# Designing a minibinder for a bacterial nucleotidyl transferase domain protein

The target is a bacterial polymerase nucleotidyl transferase domain-containing protein.

Target sequence: MIDIEALKPQIVEKLKPLNPKRIILFGSYAYGTPSEESDLDLCIITESAGTKIEKKSKIRNALKDIVIAKDILVENEEYYLSHSDENWINTALYDARHKGKVLYEQK

Starting binder: MNKLFRRLKRLRKRYSKDEAIELFTDIFMKALEKGEFEEYDEDYDYDAAERDILYFGKRLKKKMKKGSISEKEAYKEAKEFIKNMYKRYFPDD

A model of the two together, with the target as the first chain:
């Protein structure tokens, strides 16, 4: 079982150089009961250029020293807001927005 | 786990909205019983519809394993989810 409270500041520190607008922790480590098999579920909101595959790769590489299975969502803010309102219940983006923990938000 | 949303798109072309939803709910529940949602590939870039199906399926399976939901209740929740999927991705139908 990982110590999520110790990981939160490390995740922010490792991802800030990528200029994210928002870093959101969701899933069992945010509002559930995590197990040893639980993924680290992260939603990163960014306006960075590039394909979604390229952005996910950079995020995974930045977090490579945190050895846990990761489920990473990457979206721009417009997509995030339009696909996480009440019409989108029971999706990962909805849960990230409404139940997740915002670890970092750019001012 | 892969390509389930493509099957809904095919059913939509051959069946009415209500029929397609019923048929796909059966397909979804069979995939759930086979454990297909536990084989999620974290590195694969699923399109949005497939991501939504996989996320819901994984959560529904957990509820069933914990015993917090019956098979009848799980079917009802899956059908409601699939109705919402249909509305989200085929709004002109």

All structures and effects on binding described here are computed predictions rather than measurements.

## Helices 2 and 3

What do the binder substitutions E33L and A48P do together? Predicted binding stays about the same, so the starting design remains the running best. Position 33 in helix 2 makes no lasting target contact as glutamate or leucine. In helix 3, Pro48 only grazes the target's Tyr79, as alanine does.

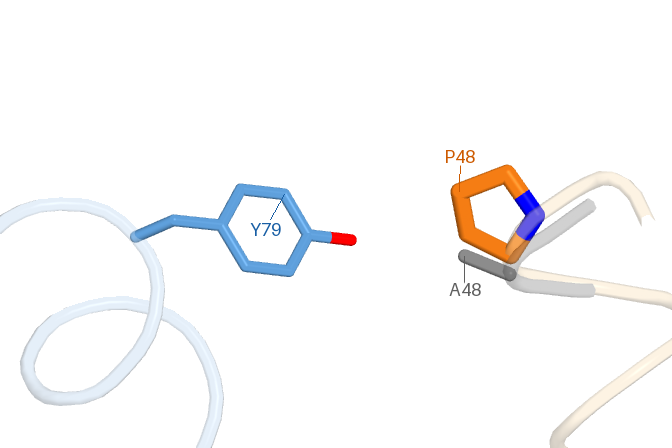
A48P beside the target's Tyr79, with the old side chain in gray, the new one in orange and the target in blue. The close-ups each come from a single predicted structure, whose polar contacts are dashed; the text follows the consensus of the predictions, so the two can differ.

## Around the target's Asn87 to Asp95 stretch

How does R88N in helix 4 fare? It is predicted to strengthen binding and joins the running best. The binder's Arg88 rests against the target's Trp88 and hydrogen bonds to the backbone of target Asn87 and Ile89. Asparagine keeps all but the Ile89 bond. Elsewhere, binder Asn84 gains a hydrogen bond to the Asn87 backbone, while binder Arg59 loses one to target Asn90. The shorter side chain may let helix 4 settle better against this loop.

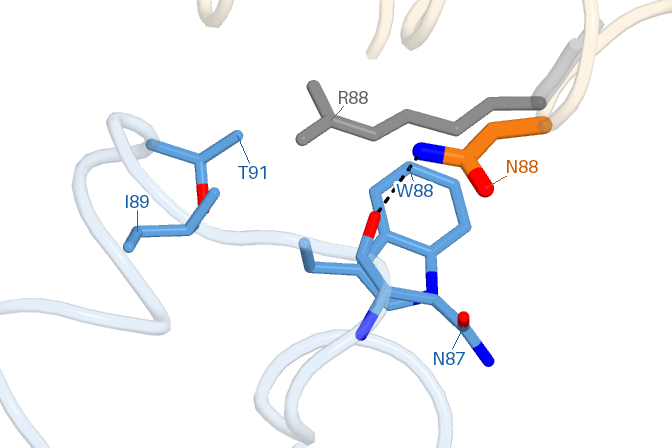
R88N with the target's Asn87, Trp88, Ile89 and Thr91.

What happens with F56L in helix 3? The variant is predicted to bind worse and is set aside. Phe56 lies against the target's Asn90, whereas leucine finds no steady contact, probably because it lacks the ring's reach.

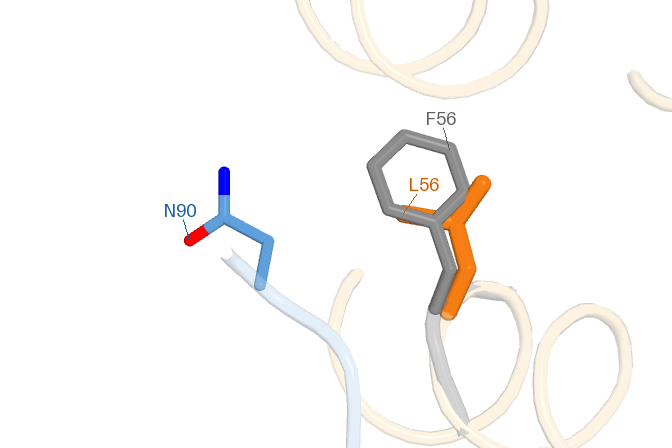
F56L next to the target's Asn90.

And F81V in helix 4? It comes out behind in the prediction. Both side chains touch the target's Asn90, so the contacts alone do not explain the drop, though the smaller valine may fill the space less well.

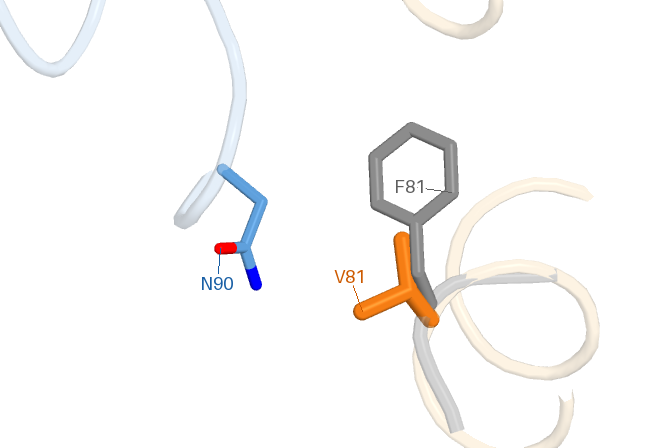
F81V next to the target's Asn90.

What follows from pairing Y55F in helix 3 with F81L? The pair is predicted to destabilize the complex greatly. Tyr55 sits against the target's Asn90, Thr91, Ala92 and Asp95, hydrogen bonding to the aspartate. Phenylalanine, lacking the hydroxyl, loses that bond and touches target Phe26, Thr91 and Ala92. Leu81 still meets Asn90. The binder's Asn84 also loses its backbone bond, and its Glu42 presses against the like-charged target Asp71. This round alone cannot divide the blame.

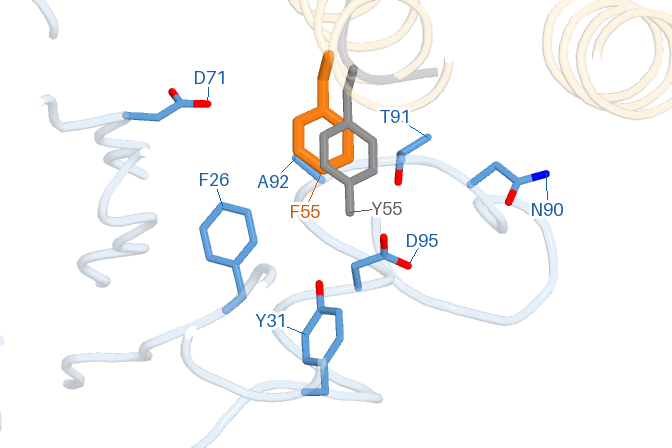
Y55F among the target's Phe26, Asn90, Thr91, Ala92 and Asp95.

What does F81L do alone? It is predicted to weaken binding, so Phe81 stays. Leucine only brushes the target's Ile89 and Asn90, and binder Asn84 again loses its bond to target Asn87. The loss is smaller than for the pair, suggesting that Y55F carries its own cost.

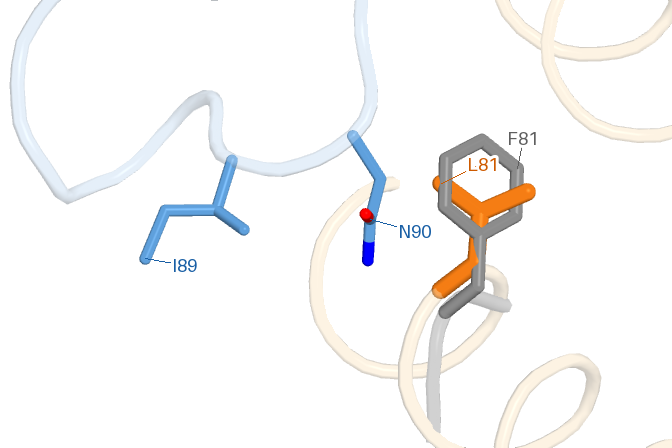
F81L beside the target's Ile89 and Asn90.

How do Y55N and N88I fare together? By the model, this variant is far less likely to bind. It cannot be placed reliably on the target, so its contacts are unknown. Removing both the Tyr55 ring and the hydrogen-bonding amide of binder Asn88 is a plausible cause.

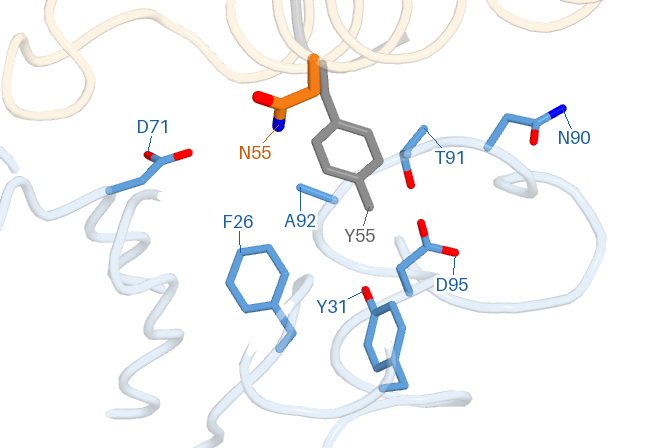
Y55N laid onto the earlier design's pose, near the target's Asn90, Thr91, Ala92 and Asp95.

What about N88F by itself? It is predicted to bind much worse. Phenylalanine touches the target's His83 and Trp88 but cannot hydrogen bond to the backbone of target Asn87, and binder Asn84 loses its bond there too. Binder Arg59 regains its bond to target Asn90, which apparently does not compensate. This loop edge seems to favor a small polar partner.

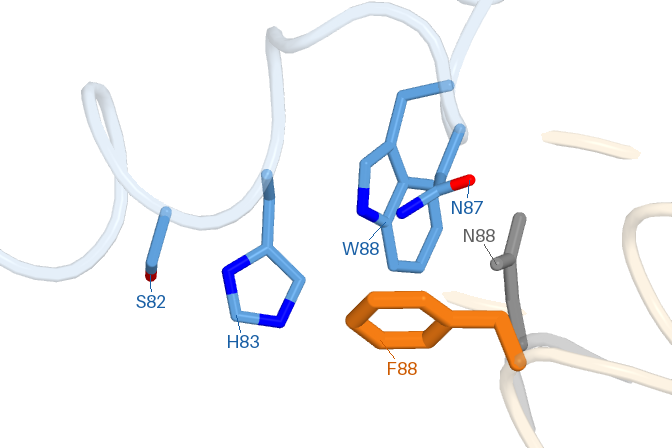
N88F with the target's Ser82, His83, Asn87 and Trp88.

Where do Y55A and F81H leave the design? It comes out far behind in the prediction, with no dependable bound arrangement. Alanine removes the tyrosine ring and hydroxyl, while histidine puts a more polar ring where Phe81 meets the target's Asn90. Either could contribute.

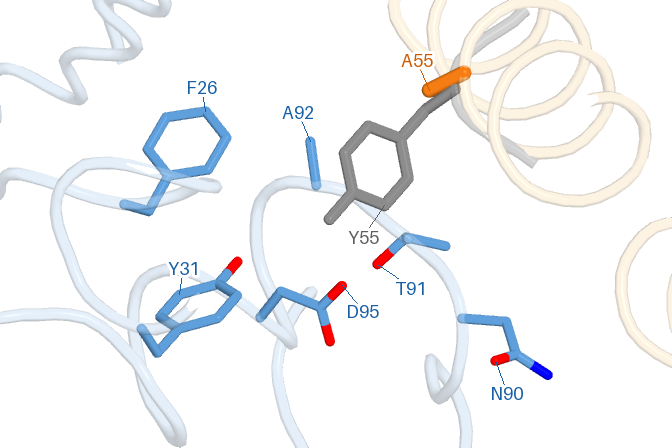
Y55A laid onto the earlier design's pose, near the target's Asn90, Thr91, Ala92 and Asp95.

What is the effect of Y55S with N88M? Binding is predicted to weaken sharply, and again the binder's placement is uncertain. Serine is probably too short to put its hydroxyl where tyrosine does, and methionine cannot donate asparagine's hydrogen bond. The running best still carries only R88N.

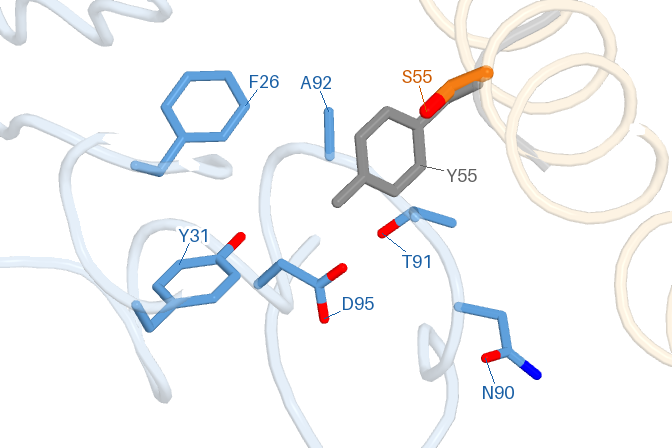
Y55S laid onto the earlier design's pose, near the target's Asn90, Thr91, Ala92 and Asp95.

## Arginines of helices 1 and 3

Does R10F in helix 1 change anything? The prediction is essentially level, and the substitution is not kept. Neither side chain makes lasting contact with the target. A hydrogen bond appears between binder Tyr40 and target Asp71, without evident benefit.

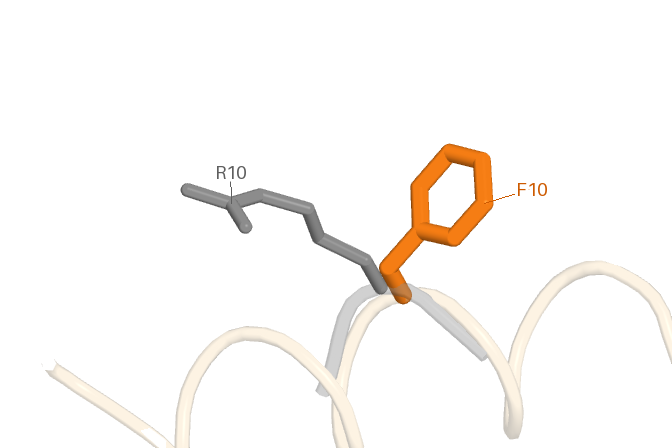
R10F, with no target residue close enough to be drawn.

How do A48L and R59Y in helix 3 work out? They are predicted to destabilize the complex substantially. Leu48 reaches the target's Tyr79, His83 and Trp88, where alanine only skims Tyr79. Arg59 forms a salt bridge with target Asp95, albeit near the like-charged target Lys99, while Tyr59 holds no steady contact. Crowding at position 48 or a poor fit at 59 could be responsible.

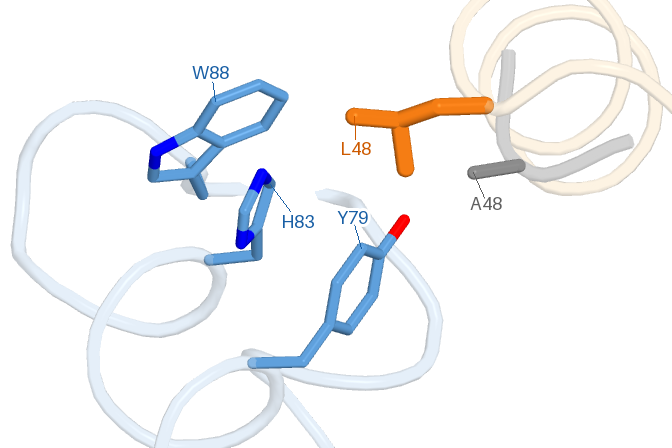
A48L with the target's Tyr79, His83 and Trp88.

What comes of R51Y with F81R? The model makes this variant much less likely to bind and gives it no reliable position on the target. R51Y removes a salt bridge to target Glu75, along with a possible repulsion from target Lys52. F81R replaces the ring beside target Asn90 with a charged chain. Their effects cannot be separated.

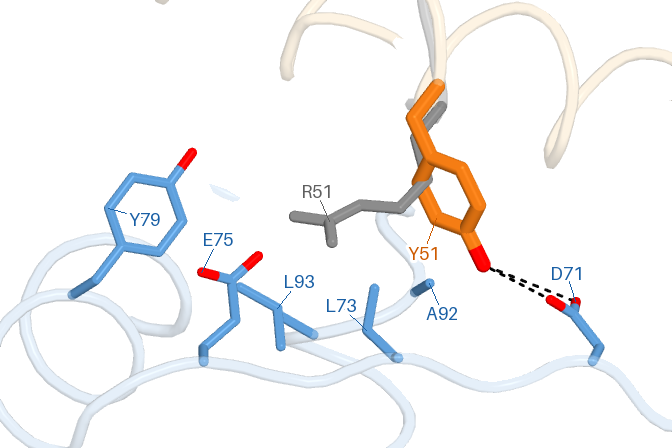
R51Y laid onto the earlier design's pose, near the target's Asp71, Leu73, Glu75 and Tyr79.

## Helix 4 and the target's Trp88 loop

How does the design respond to N84Q and Y89W? It is predicted to bind better, and both substitutions enter the running best. Asn84 hydrogen bonds to the backbone of target Asn87, whereas the longer Gln84 lies against target Asn87 and Trp88 and bonds to the backbone of target Ile89. Binder Trp89 only grazes Trp88, which Tyr89 contacts more fully. Meanwhile, binder Met85 settles onto target Trp88 and Thr91, and binder Asp45 gains a salt bridge to target Lys56. The contacts suggest a closer fit along the loop, but neither substitution is tested alone.

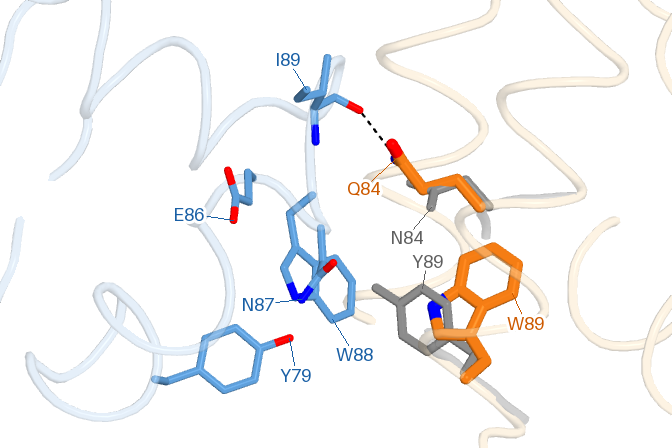
N84Q and Y89W with the target's Tyr79, Glu86, Asn87, Trp88 and Ile89.

What does F81S do to this running best? The variant falls far behind in the prediction. Serine hydrogen bonds to the target's Asn90 in place of the ring's packing, but binder Gln84 loses its backbone bond and binder Met85 loses its hold on target Trp88 and Thr91. As with valine and leucine, the result suggests that phenylalanine's bulk helps seat helix 4.

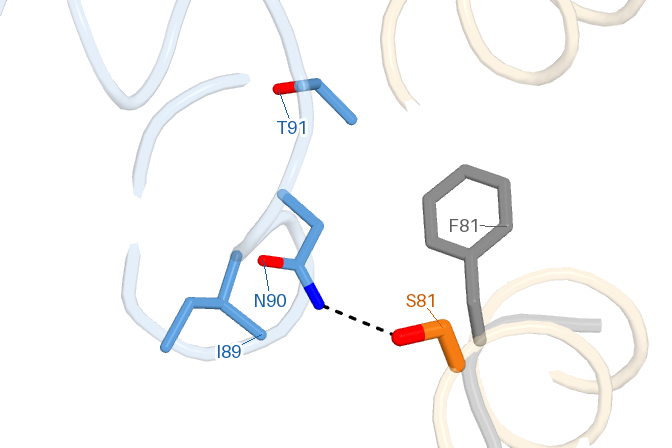
F81S beside the target's Ile89, Asn90 and Thr91.

And M85D? It is predicted to weaken binding greatly. Methionine nestles against the target's Trp88 and Thr91, while aspartate scarcely reaches target Asn87, Ile89 and Thr91. A short, charged side chain probably suits this packing site poorly. Salt bridges from binder Asp45 and Lys58 to target Lys56 and Asp39 also disappear, although binder Glu42 trades its proximity to Asp39 for a bridge to target Arg60.

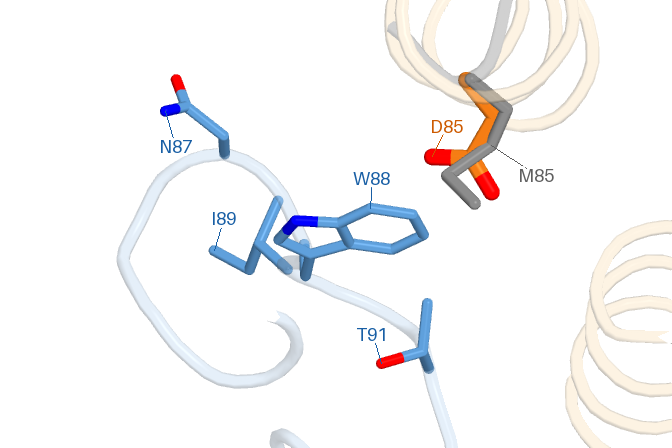
M85D with the target's Asn87, Trp88, Ile89 and Thr91.

## The binder's acidic loop and helix 3

What results from E42D in the loop with R59M in helix 3? Predicted binding is about unchanged, and the pair is not carried forward. Asp42 stays near the like-charged target Asp39 and loses the backbone hydrogen bond to target Arg60. Met59 rests against target Asn90, giving up arginine's hydrogen bond there and its salt bridge to target Asp95, but also its repulsion from target Lys99. Binder Asn88 stops packing against target Asn87. Gains and losses may cancel, and the Asp95 salt bridge appears dispensable in this combination.

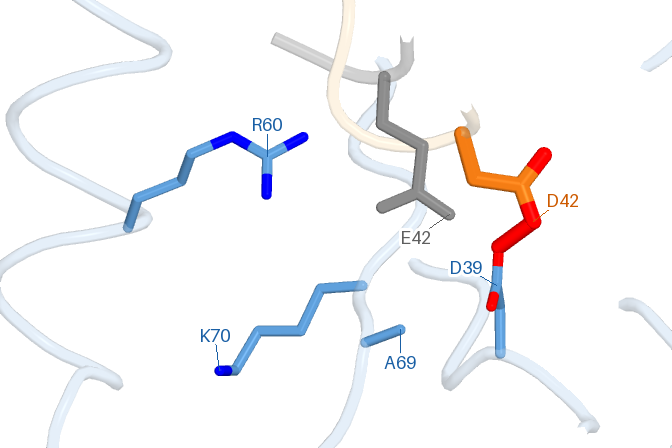
E42D with the target's Asp39, Arg60, Ala69 and Lys70.

## What the target wants from a binder

The best design overall carries N84Q, R88N and Y89W. It is predicted to bind far better than the starting design, with a confidently modelled interface.

Final binder: MNKLFRRLKRLRKRYSKDEAIELFTDIFMKALEKGEFEEYDEDYDYDAAERDILYFGKRLKKKMKKGSISEKEAYKEAKEFIKQMYKNWFPDD

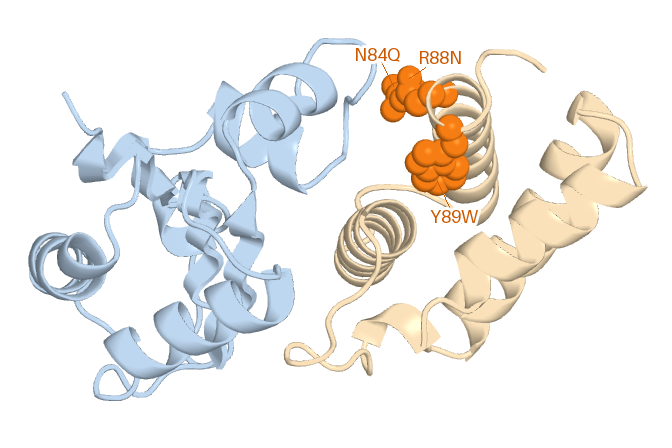
The final complex, with the target in pale blue, the binder in pale orange and side chains that differ from the start as orange spheres.

The predictions favor a binder whose helices 3 and 4 cover the target from Asn87 to Asp95. Binder position 55 does best with tyrosine, offering a ring for packing and a hydroxyl for target Asp95. Phenylalanines at 56 and 81 lie against target Asn90, and methionine at 85 meets target Trp88 and Thr91. Neutral amides at binder positions 84 and 88 hydrogen bond to the target loop's backbone, though Gln84 is tested only alongside Trp89. Around this core, binder Asp43, Asp45, Arg51 and Lys58 pair with target Arg60, Lys56, Glu75 and Asp39 respectively, with their individual contributions untested.

The predictions argue against shrinking the core aromatic residues, placing aspartate at binder position 85 or putting a bulky nonpolar side chain at 88. The substitutions tried away from the interface offer no predicted gain.